# Side-chain substitutions in an antibody Fv directed at RhaR

The starting design is an antibody Fv, modelled against a site of helices and loops on RhaR, an HTH-type transcriptional activator from Pseudomonas. All structures and binding outcomes here are computed, and none has been tested by experiment.

Target sequence: MAYSQQNAARATVTPTPKKNAGGLSPQRERLVKQLILERLGETLEVTELANACSLSRSHFSRAFKCSTGLSPQEWIREQRINRAKLLIQHTDLSLTQISLECGFCDQAHFCHMFTRSEGINPFAWRCRTVRAISHATR

Starting design: VH: EVQLVQSGAEVKKPGASVKVSCKASGYLFTLYKIYWVRQAPGQGLEWIGEISPKFGSTNFNEKFKSRATLTVDTSTSTAYLELSSLRSEDTAVYYCARRSRTEYWGQGTLVTVSS VL: DIQMTQSPSSLSASVGDRVTITCKASQNIGKNGAWFQQKPGKAPKGLIRSATTLQSGVPSRFSGSGSGTDFTLTISSLQPEDFATYYCQQRYLNSSTFGQGTKVEIK

Backbone model:
């Protein structure tokens, strides 16, 4: 596909200020997201993620938010909840075990964050999901 | 229950290769890295490298990078270490382990390299 | 590669003694240190993760401290089952290195 003449004419101009010029490069974004996903159950320090990108902590946090729309801490929390949903759906782990595996400090904090994200507590979510799967396979 | 079960002991000659398997069960295999550690008789632990089953990416101790190959088969939930150009100093117990909040280790595989 | 220098290489102690093992990283690794226990013929067992966090099921007489480059494992009152070899480990980003080990022997 050929580029439009408008794009060619504007190629000499850097992206406008509206294009989030302070974001992470594609390579840095892939690197840091992979590190986060592979270490969700562990302590993840924003300074370590910044160091992996060869950026200061403040620069990294701003660039990450620019690229993803979320702070590093918010993005990590979102991934931990997504991981918890997978574990609820595919394993018999207790909610205490799931909270621990996903890197939450305790089950109470896990339940709070899960409810905030999903609208119902993880006990109810598990029951609804297990019943939905069982009903669908009849 | 999380288990890592490794293949049996191997006896090899110098210059040969060995491939050790590590079969995982009791968890979602692609969520966690697998790493490999060896221990020569009477010696300490030596990290060889790690593999991400989800991304296929690997990281190695520089000492092993030219001779070690790490792979996974996600359909069988099995990780493999292959070490080529074996020398007598490669005689060791080789362990696989899951990188996670709770650590799980395989039982170990003795590889003996002798002429 | 990040080096982990562990000391001492061995020590002799009696039941009830306080035991301290140290590990020094060749660069700042934050809280990315871990401690393992190994008994003869067995795979290593995790004791401490993230420099200070006790692994599940590990007795409270074990504790870890430190950050950056200097890390310490302490056994507050040595028990008969604690005679083993202990290893520190760095887990910074995408690499890992073990210390050379400390053998704790009965006096």
């Amino acid at each position: 596909m050929a580029y439009s003449q408008q794009n060619a004419a504007r190629a000499t101009v850097t992206p406008t200020p509206k294009k989030n010029a302070g974001g992470l490069s594609p390579q840095r974004e892939r690197l840091v997201k992979q590190l986060i996903l592979e270490r969700l159950g562990e302590t993840l320090e924003v300074t370590e993620l910044a160091n992996a990108c060869s950026l200061s902590r403040s620069h990294f946090s701003r660039a990450f938010k620019c690229s993803t729309g979320l702070s590093p801490q918010e993005w990590i929390r979102e991934q931990r909840i997504n991981r918890a949903k997978l574990l609820i759906q595919h394993t018999d782990l207790s909610l205490t075990q799931i909270s621990l595996e996903c890197g939450f400090c305790d089950q109470a904090h896990f339940c709070h964050m899960f409810t905030r994200s999903e609208g119902i507590n993880p006990f109810a979510w598990r029951c609804r999901t297990v019943r939905a799967i069982s009903h669908a396979t009849r | 229950e999380v288990q890592l079960v490794q293949s049996g002991a191997e006896v090899k000659k110098p210059g040969a290769s060995v491939k050790v398997s590590c079969k995982a069960s009791g968890y979602l295999f692609t969520l966690y890295k697998i790493y490999w550690v060896r221990q020569a008789p009477g010696q300490g632990l030596e990290w060889i490298g790690e593999i991400s089953p989800k991304f296929g990416s690997t990281n190695f101790n520089e000492k092993f990078k030219s001779r070690a190959t790490l792979t996974v088969d996600t359909s069988t939930s099995t990780a493999y270490l292959e070490l080529s150009s074996l020398r007598s100093e490669d005689t060791a117990v080789y362990y696989c382990a899951r990188r996670s909040r709770t650590e799980y280790w395989g039982q170990g595989t003795l590889v003996t390299v002798s002429s | 590669d990040i080096q982990m220098t562990q000391s001492p290489s061995s020590l002799s102690a009696s039941v009830g003694d306080r035991v301290t093992i140290t590990c020094k990283a060749s660069q700042n690794i934050g809280k990315n240190g871990a401690w393992f226990q190994q008994k003869p013929g067995k795979a290593p067992k995790g004791l401490i993760r993230s420099a200070t966090t006790l692994q599940s099921g590990v007795p409270s007489r074990f504790s870890g401290s430190g950050s950056g480059t200097d890390f310490t494992l302490t056994i507050s009152s040595l028990q008969p089952e604690d005679f083993a070899t202990y290893y520190c480990q760095q887990r910074y980003l995408n690499s890992s290195t073990f210390g050379q080990g400390t053998k704790v022997e009965i006096k």

Numbering is sequential along each chain. Binder residues carry the prefix HC (heavy chain) or LC (light chain), and unprefixed residues belong to the target.

CDR-H1 lies against R83, L86 and H90, and CDR-H2 against Q34 and E38. Salt bridges join HC K33 to E38, HC R98 to E101 and HC R99 to E42, while the light chain gathers around E48. Each design is compared with its parent, the best design up to that point.

## HC L28S

Relative to the parent, HC L28S is predicted to weaken the interaction. The leucine in CDR-H1 rests on L86 and H90, whereas serine makes no lasting contact. The small polar side chain probably leaves this partly hydrophobic patch uncovered, and leucine is kept.

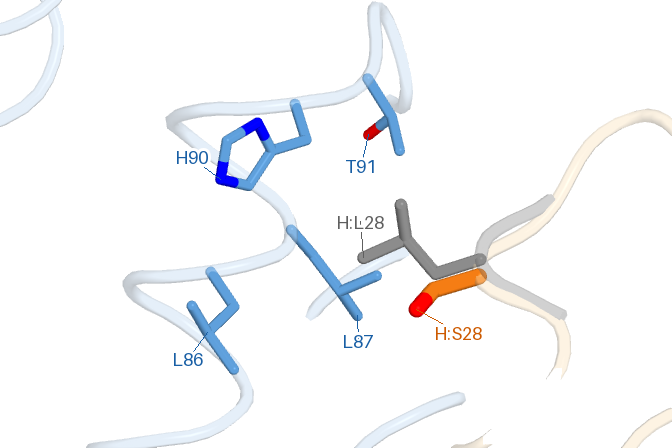
HC L28S near L86, L87, H90 and T91, with the old side chain in gray, the new one in orange and target residues in blue. Dashes in these pictures mark polar contacts in a single prediction; the text goes by what most predictions agree on, which may be fewer bonds.

## HC L31W/F55N

The predicted effect of HC L31W/F55N is strongly unfavorable. Tryptophan extends the contact at HC 31 from R83 to L86 and L87, but asparagine only grazes Q34 and E38, where the phenylalanine ring lay. HC L28 also loses its packing, and HC R101 its hydrogen bond to the L100 backbone. The pair is dropped, although this design cannot apportion the loss between them.

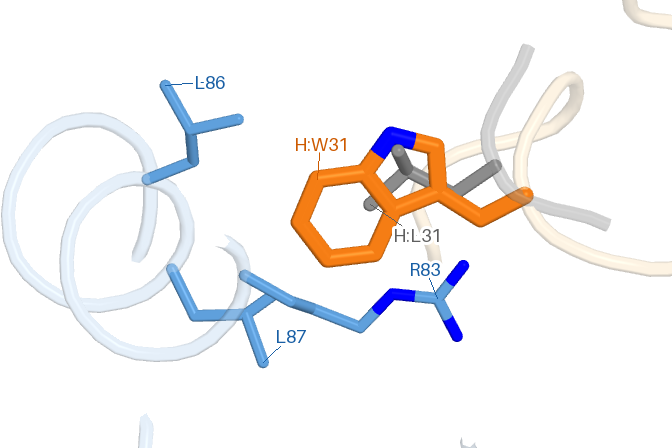
HC L31W with R83, L86 and L87.

## HC F55Y

HC F55Y is expected to leave binding essentially as it is. Tyrosine covers Q34 and E38 just as phenylalanine does, suggesting that the ring does the work and the hydroxyl adds little. The parent stands.

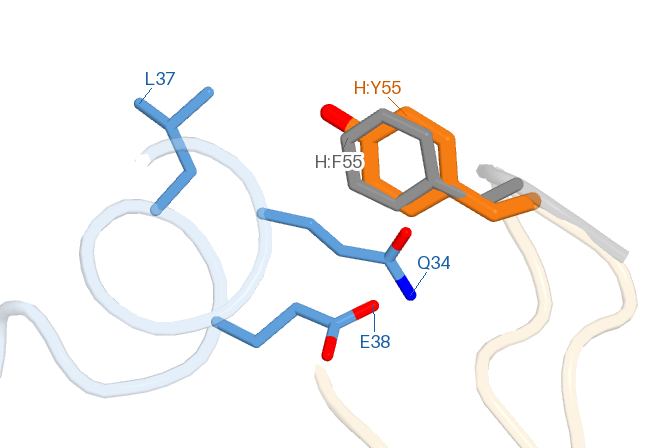
HC F55Y with Q34, L37 and E38.

## LC Y92K

Predicted binding after LC Y92K is worse than that of the parent. Tyrosine in CDR-L3 lies against E48 and hydrogen-bonds to N51. Lysine still touches E48 but forms no salt bridge, the bond to N51 disappears, and LC L93 slips off A52. Placing a positive charge beside a glutamate does not guarantee pairing, and tyrosine stays.

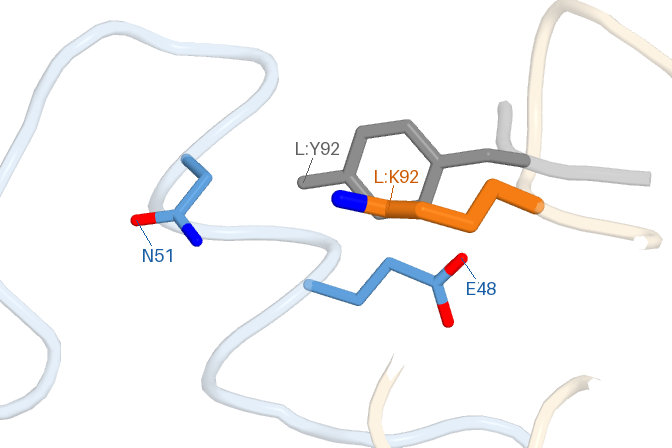
LC Y92K with E48 and N51.

## HC L31P/R101N

HC L31P/R101N is predicted to be favorable for binding. Proline retains leucine's contact with R83. In CDR-H3, asparagine keeps arginine's contact with G41 and its hydrogen bond to the L100 backbone, while adding packing on E42, a bond to the T43 backbone and a main-chain bond with G41. A short amide may suit this loop's exposed backbone, but neither substitution is tested alone. Both enter the new parent.

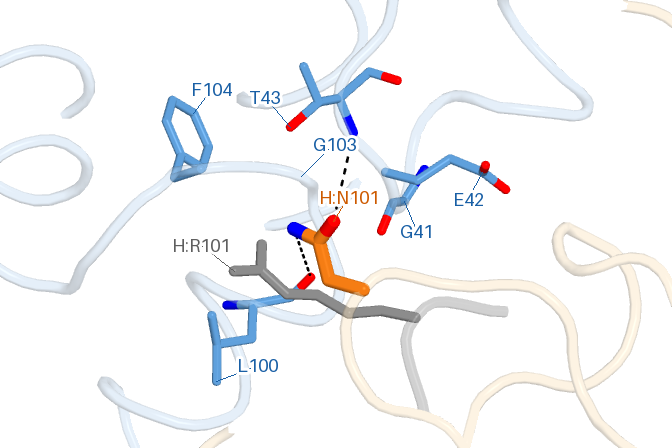
HC R101N among G41, E42, T43, L100, G103 and F104.

## LC G30P/R91M

Relative to the parent, LC G30P/R91M makes the modelled interaction much weaker. The original glycine only brushes E45, and the arginine R39 and E48. The variant has no reliably predicted binding position, so contacts cannot explain the result. Proline might distort CDR-L1, or the lost charge might matter on this acidic surface. Neither substitution is kept.

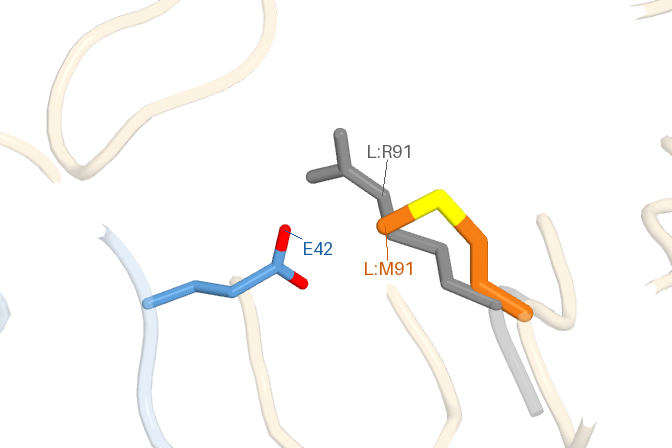
LC R91M near E42, with the variant laid onto the parent's pose.

## HC S57G

The computed effect of HC S57G is strongly unfavorable. In this parent, the CDR-H2 serine hydrogen-bonds to both Q34 and E38. Glycine makes no persistent contact, and bonds gained elsewhere do not compensate. The missing hydroxyl is the likely cause, perhaps together with a more flexible loop. Serine is retained.

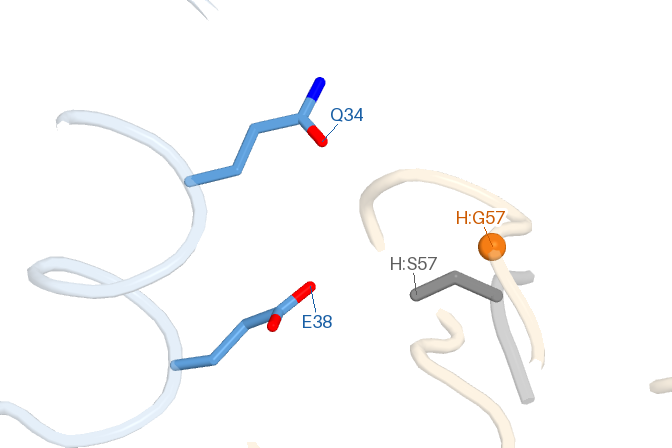
HC S57G with Q34 and E38.

## LC G30L

LC G30L is predicted to strengthen binding. Where glycine scarcely reaches E45, leucine settles against E45, T47 and E48, and no other contacts change. Even polar residues have nonpolar carbon atoms, which probably give leucine a useful surface here. This design becomes the parent.

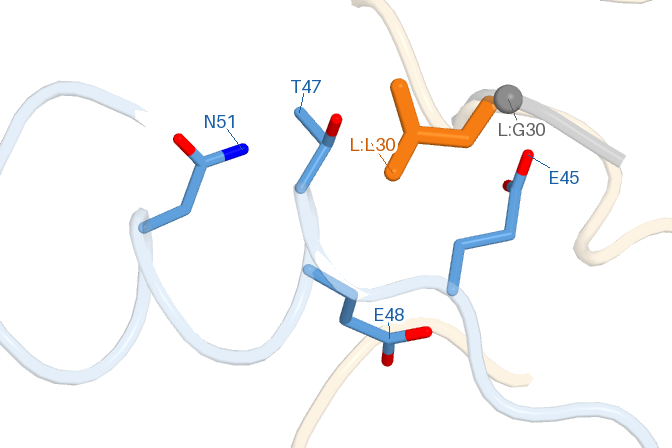
LC G30L with E45, T47, E48 and N51.

## HC P31Y

Predicted binding after HC P31Y is on par with that of the parent. Tyrosine keeps proline's packing on R83, adds a main-chain hydrogen bond to it and reaches L87, while HC N101 loses its packing on G41. The added contacts bring no clear net gain, so proline remains.

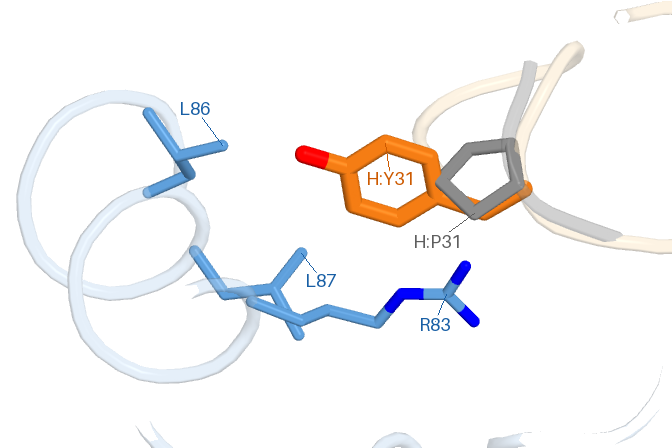
HC P31Y with R83, L86 and L87.

## HC N101S/LC Y92H

HC N101S/LC Y92H is predicted to be highly unfavorable for binding. Serine preserves the hydrogen bond to the L100 backbone but gives up asparagine's contacts with G41 and E42. Histidine hardly meets E48 and lacks tyrosine's bond to N51. HC Y32 also loses its hold on E101. Either smaller side chain could be responsible, and both are discarded.

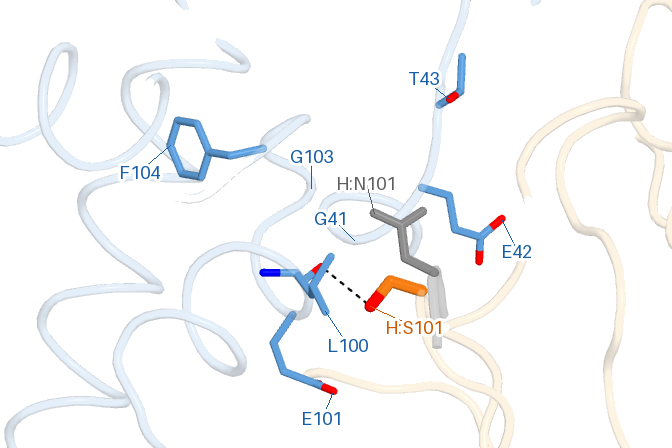
HC N101S among G41, E42, T43, L100, E101, G103 and F104.

## HC F55L/LC L93Y

Relative to the parent, HC F55L/LC L93Y is expected to weaken the interaction greatly. At HC 55, leucine touches Q34 and E38 but misses L37, which phenylalanine now reaches. At LC 93, tyrosine trades packing on E48 for L35, keeps A52 and adds a main-chain bond to R39. LC K31 loses its main-chain bond to E45. The lost ring or the added bulk may be at fault, and the parent stands.

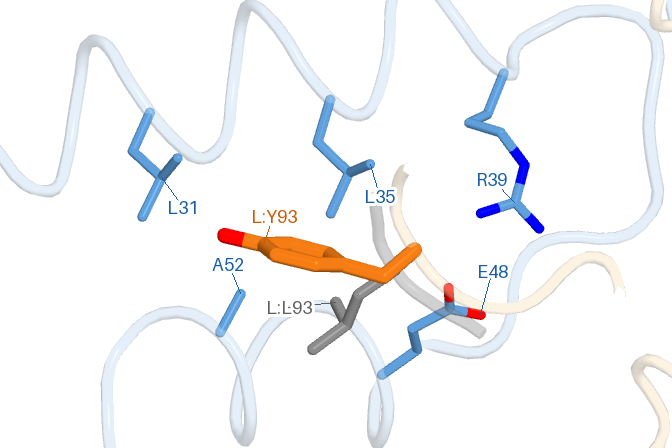
LC L93Y with the target's L31, L35, R39, E48 and A52.

## HC Y32L/R99Q

The predicted effect of HC Y32L/R99Q is unfavorable. Tyrosine lies against E101 and hydrogen-bonds to its backbone, whereas leucine makes only glancing contact. Glutamine removes the like-charge approach of HC R99 to R39, but reduces the salt bridge with E42 to a hydrogen bond. Any relief from repulsion seems too small to cover the combined losses, and the pair is dropped.

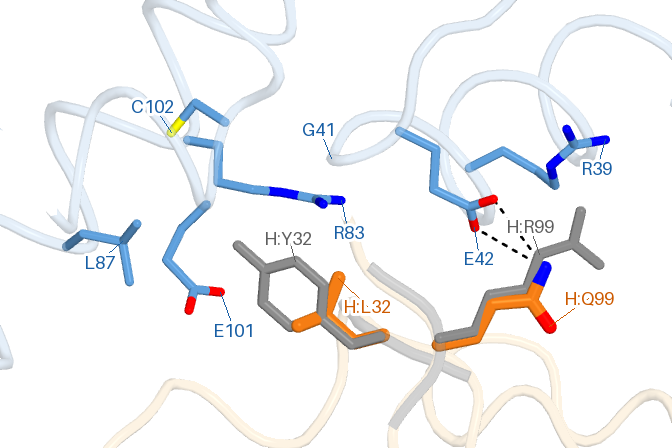
HC Y32L/R99Q with R39, G41, E42, R83, L87, E101 and C102.

## HC P31W

HC P31W is predicted to strengthen binding, and it is carried forward. Proline touches only R83, while tryptophan spans R83, L86 and L87 and makes a main-chain hydrogen bond to R83. HC N101 also gains a bond to the F104 backbone. The broad indole reaches L86, which tyrosine does not, and this may explain their different outcomes.

Tryptophan covers the same residues in HC L31W/F55N. That points to HC F55N as the liability in that design, although the parents differ.

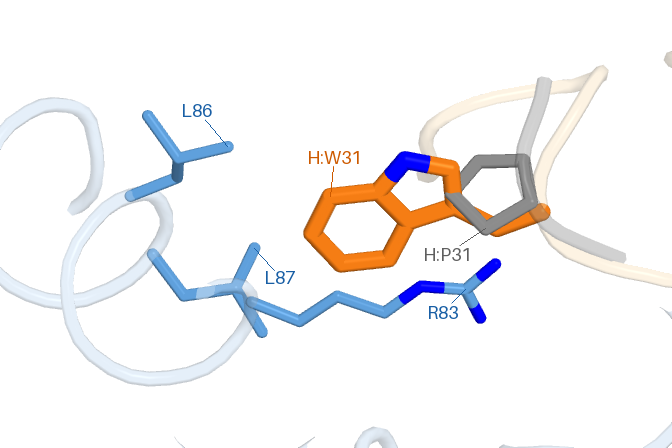
HC P31W with R83, L86 and L87.

## HC F55H

Predicted binding after HC F55H is worse than that of the parent. Histidine stays on Q34 and E38 but loses L37. Since tyrosine is tolerated here, while designs with asparagine or leucine fare poorly, the site appears to prefer a six-membered aromatic ring. Phenylalanine is kept.

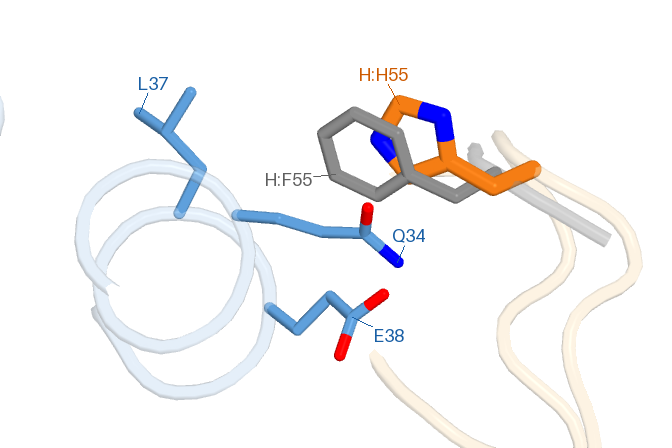
HC F55H with Q34, L37 and E38.

## HC K54E/LC Y92L

HC K54E/LC Y92L is predicted to be neutral for binding and is not adopted. HC 54 is peripheral, with lysine skimming L37 and glutamate R83. Leucine at LC 92 gives up the bond to N51 and most contact with E48, but LC R91 gains a salt bridge with E42, and LC L93 shifts toward L35 and R39. These changes may offset the loss, so the N51 bond does not appear indispensable.

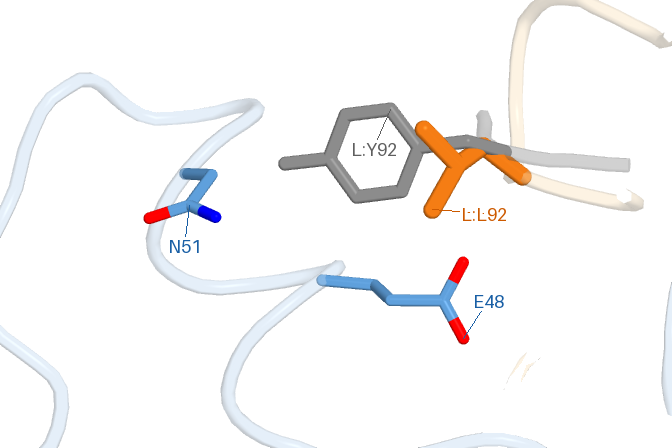
LC Y92L with E48 and N51.

## The final design

The best design is the one produced by HC P31W. It differs from the start by HC L31W/R101N and LC G30L, has a confidently modelled interface, and is predicted to bind far better.

Final design: VH: EVQLVQSGAEVKKPGASVKVSCKASGYLFTWYKIYWVRQAPGQGLEWIGEISPKFGSTNFNEKFKSRATLTVDTSTSTAYLELSSLRSEDTAVYYCARRSNTEYWGQGTLVTVSS VL: DIQMTQSPSSLSASVGDRVTITCKASQNILKNGAWFQQKPGKAPKGLIRSATTLQSGVPSRFSGSGSGTDFTLTISSLQPEDFATYYCQQRYLNSSTFGQGTKVEIK

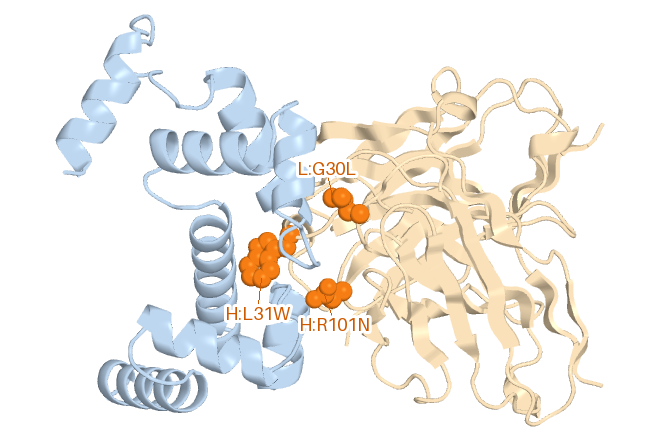
The final complex, with the target in pale blue, the binder in pale orange and side chains that differ from the start as orange spheres.

## What RhaR wants from a binder

The predictions favor nonpolar side chains fitted to particular patches: tryptophan at HC 31 over R83, L86 and L87, phenylalanine or tyrosine at HC 55 over Q34 and E38, and leucine at LC 30 against E45, T47 and E48.

Among polar contacts, they favor serine at HC 57 for Q34 and E38. The best design also keeps HC K33, R98 and R99 paired with E38, E101 and E42, HC Y32 on E101, and HC N101 bonded to the backbone at G41, L100 and F104. These assignments are less certain, because none of these positions is varied alone.

The predictions disfavor glycine at HC 57, histidine at HC 55, lysine at LC 92 and, in the starting design, serine in place of HC L28. They also caution against combining substitutions untested, since one that helps can be hidden by its partner.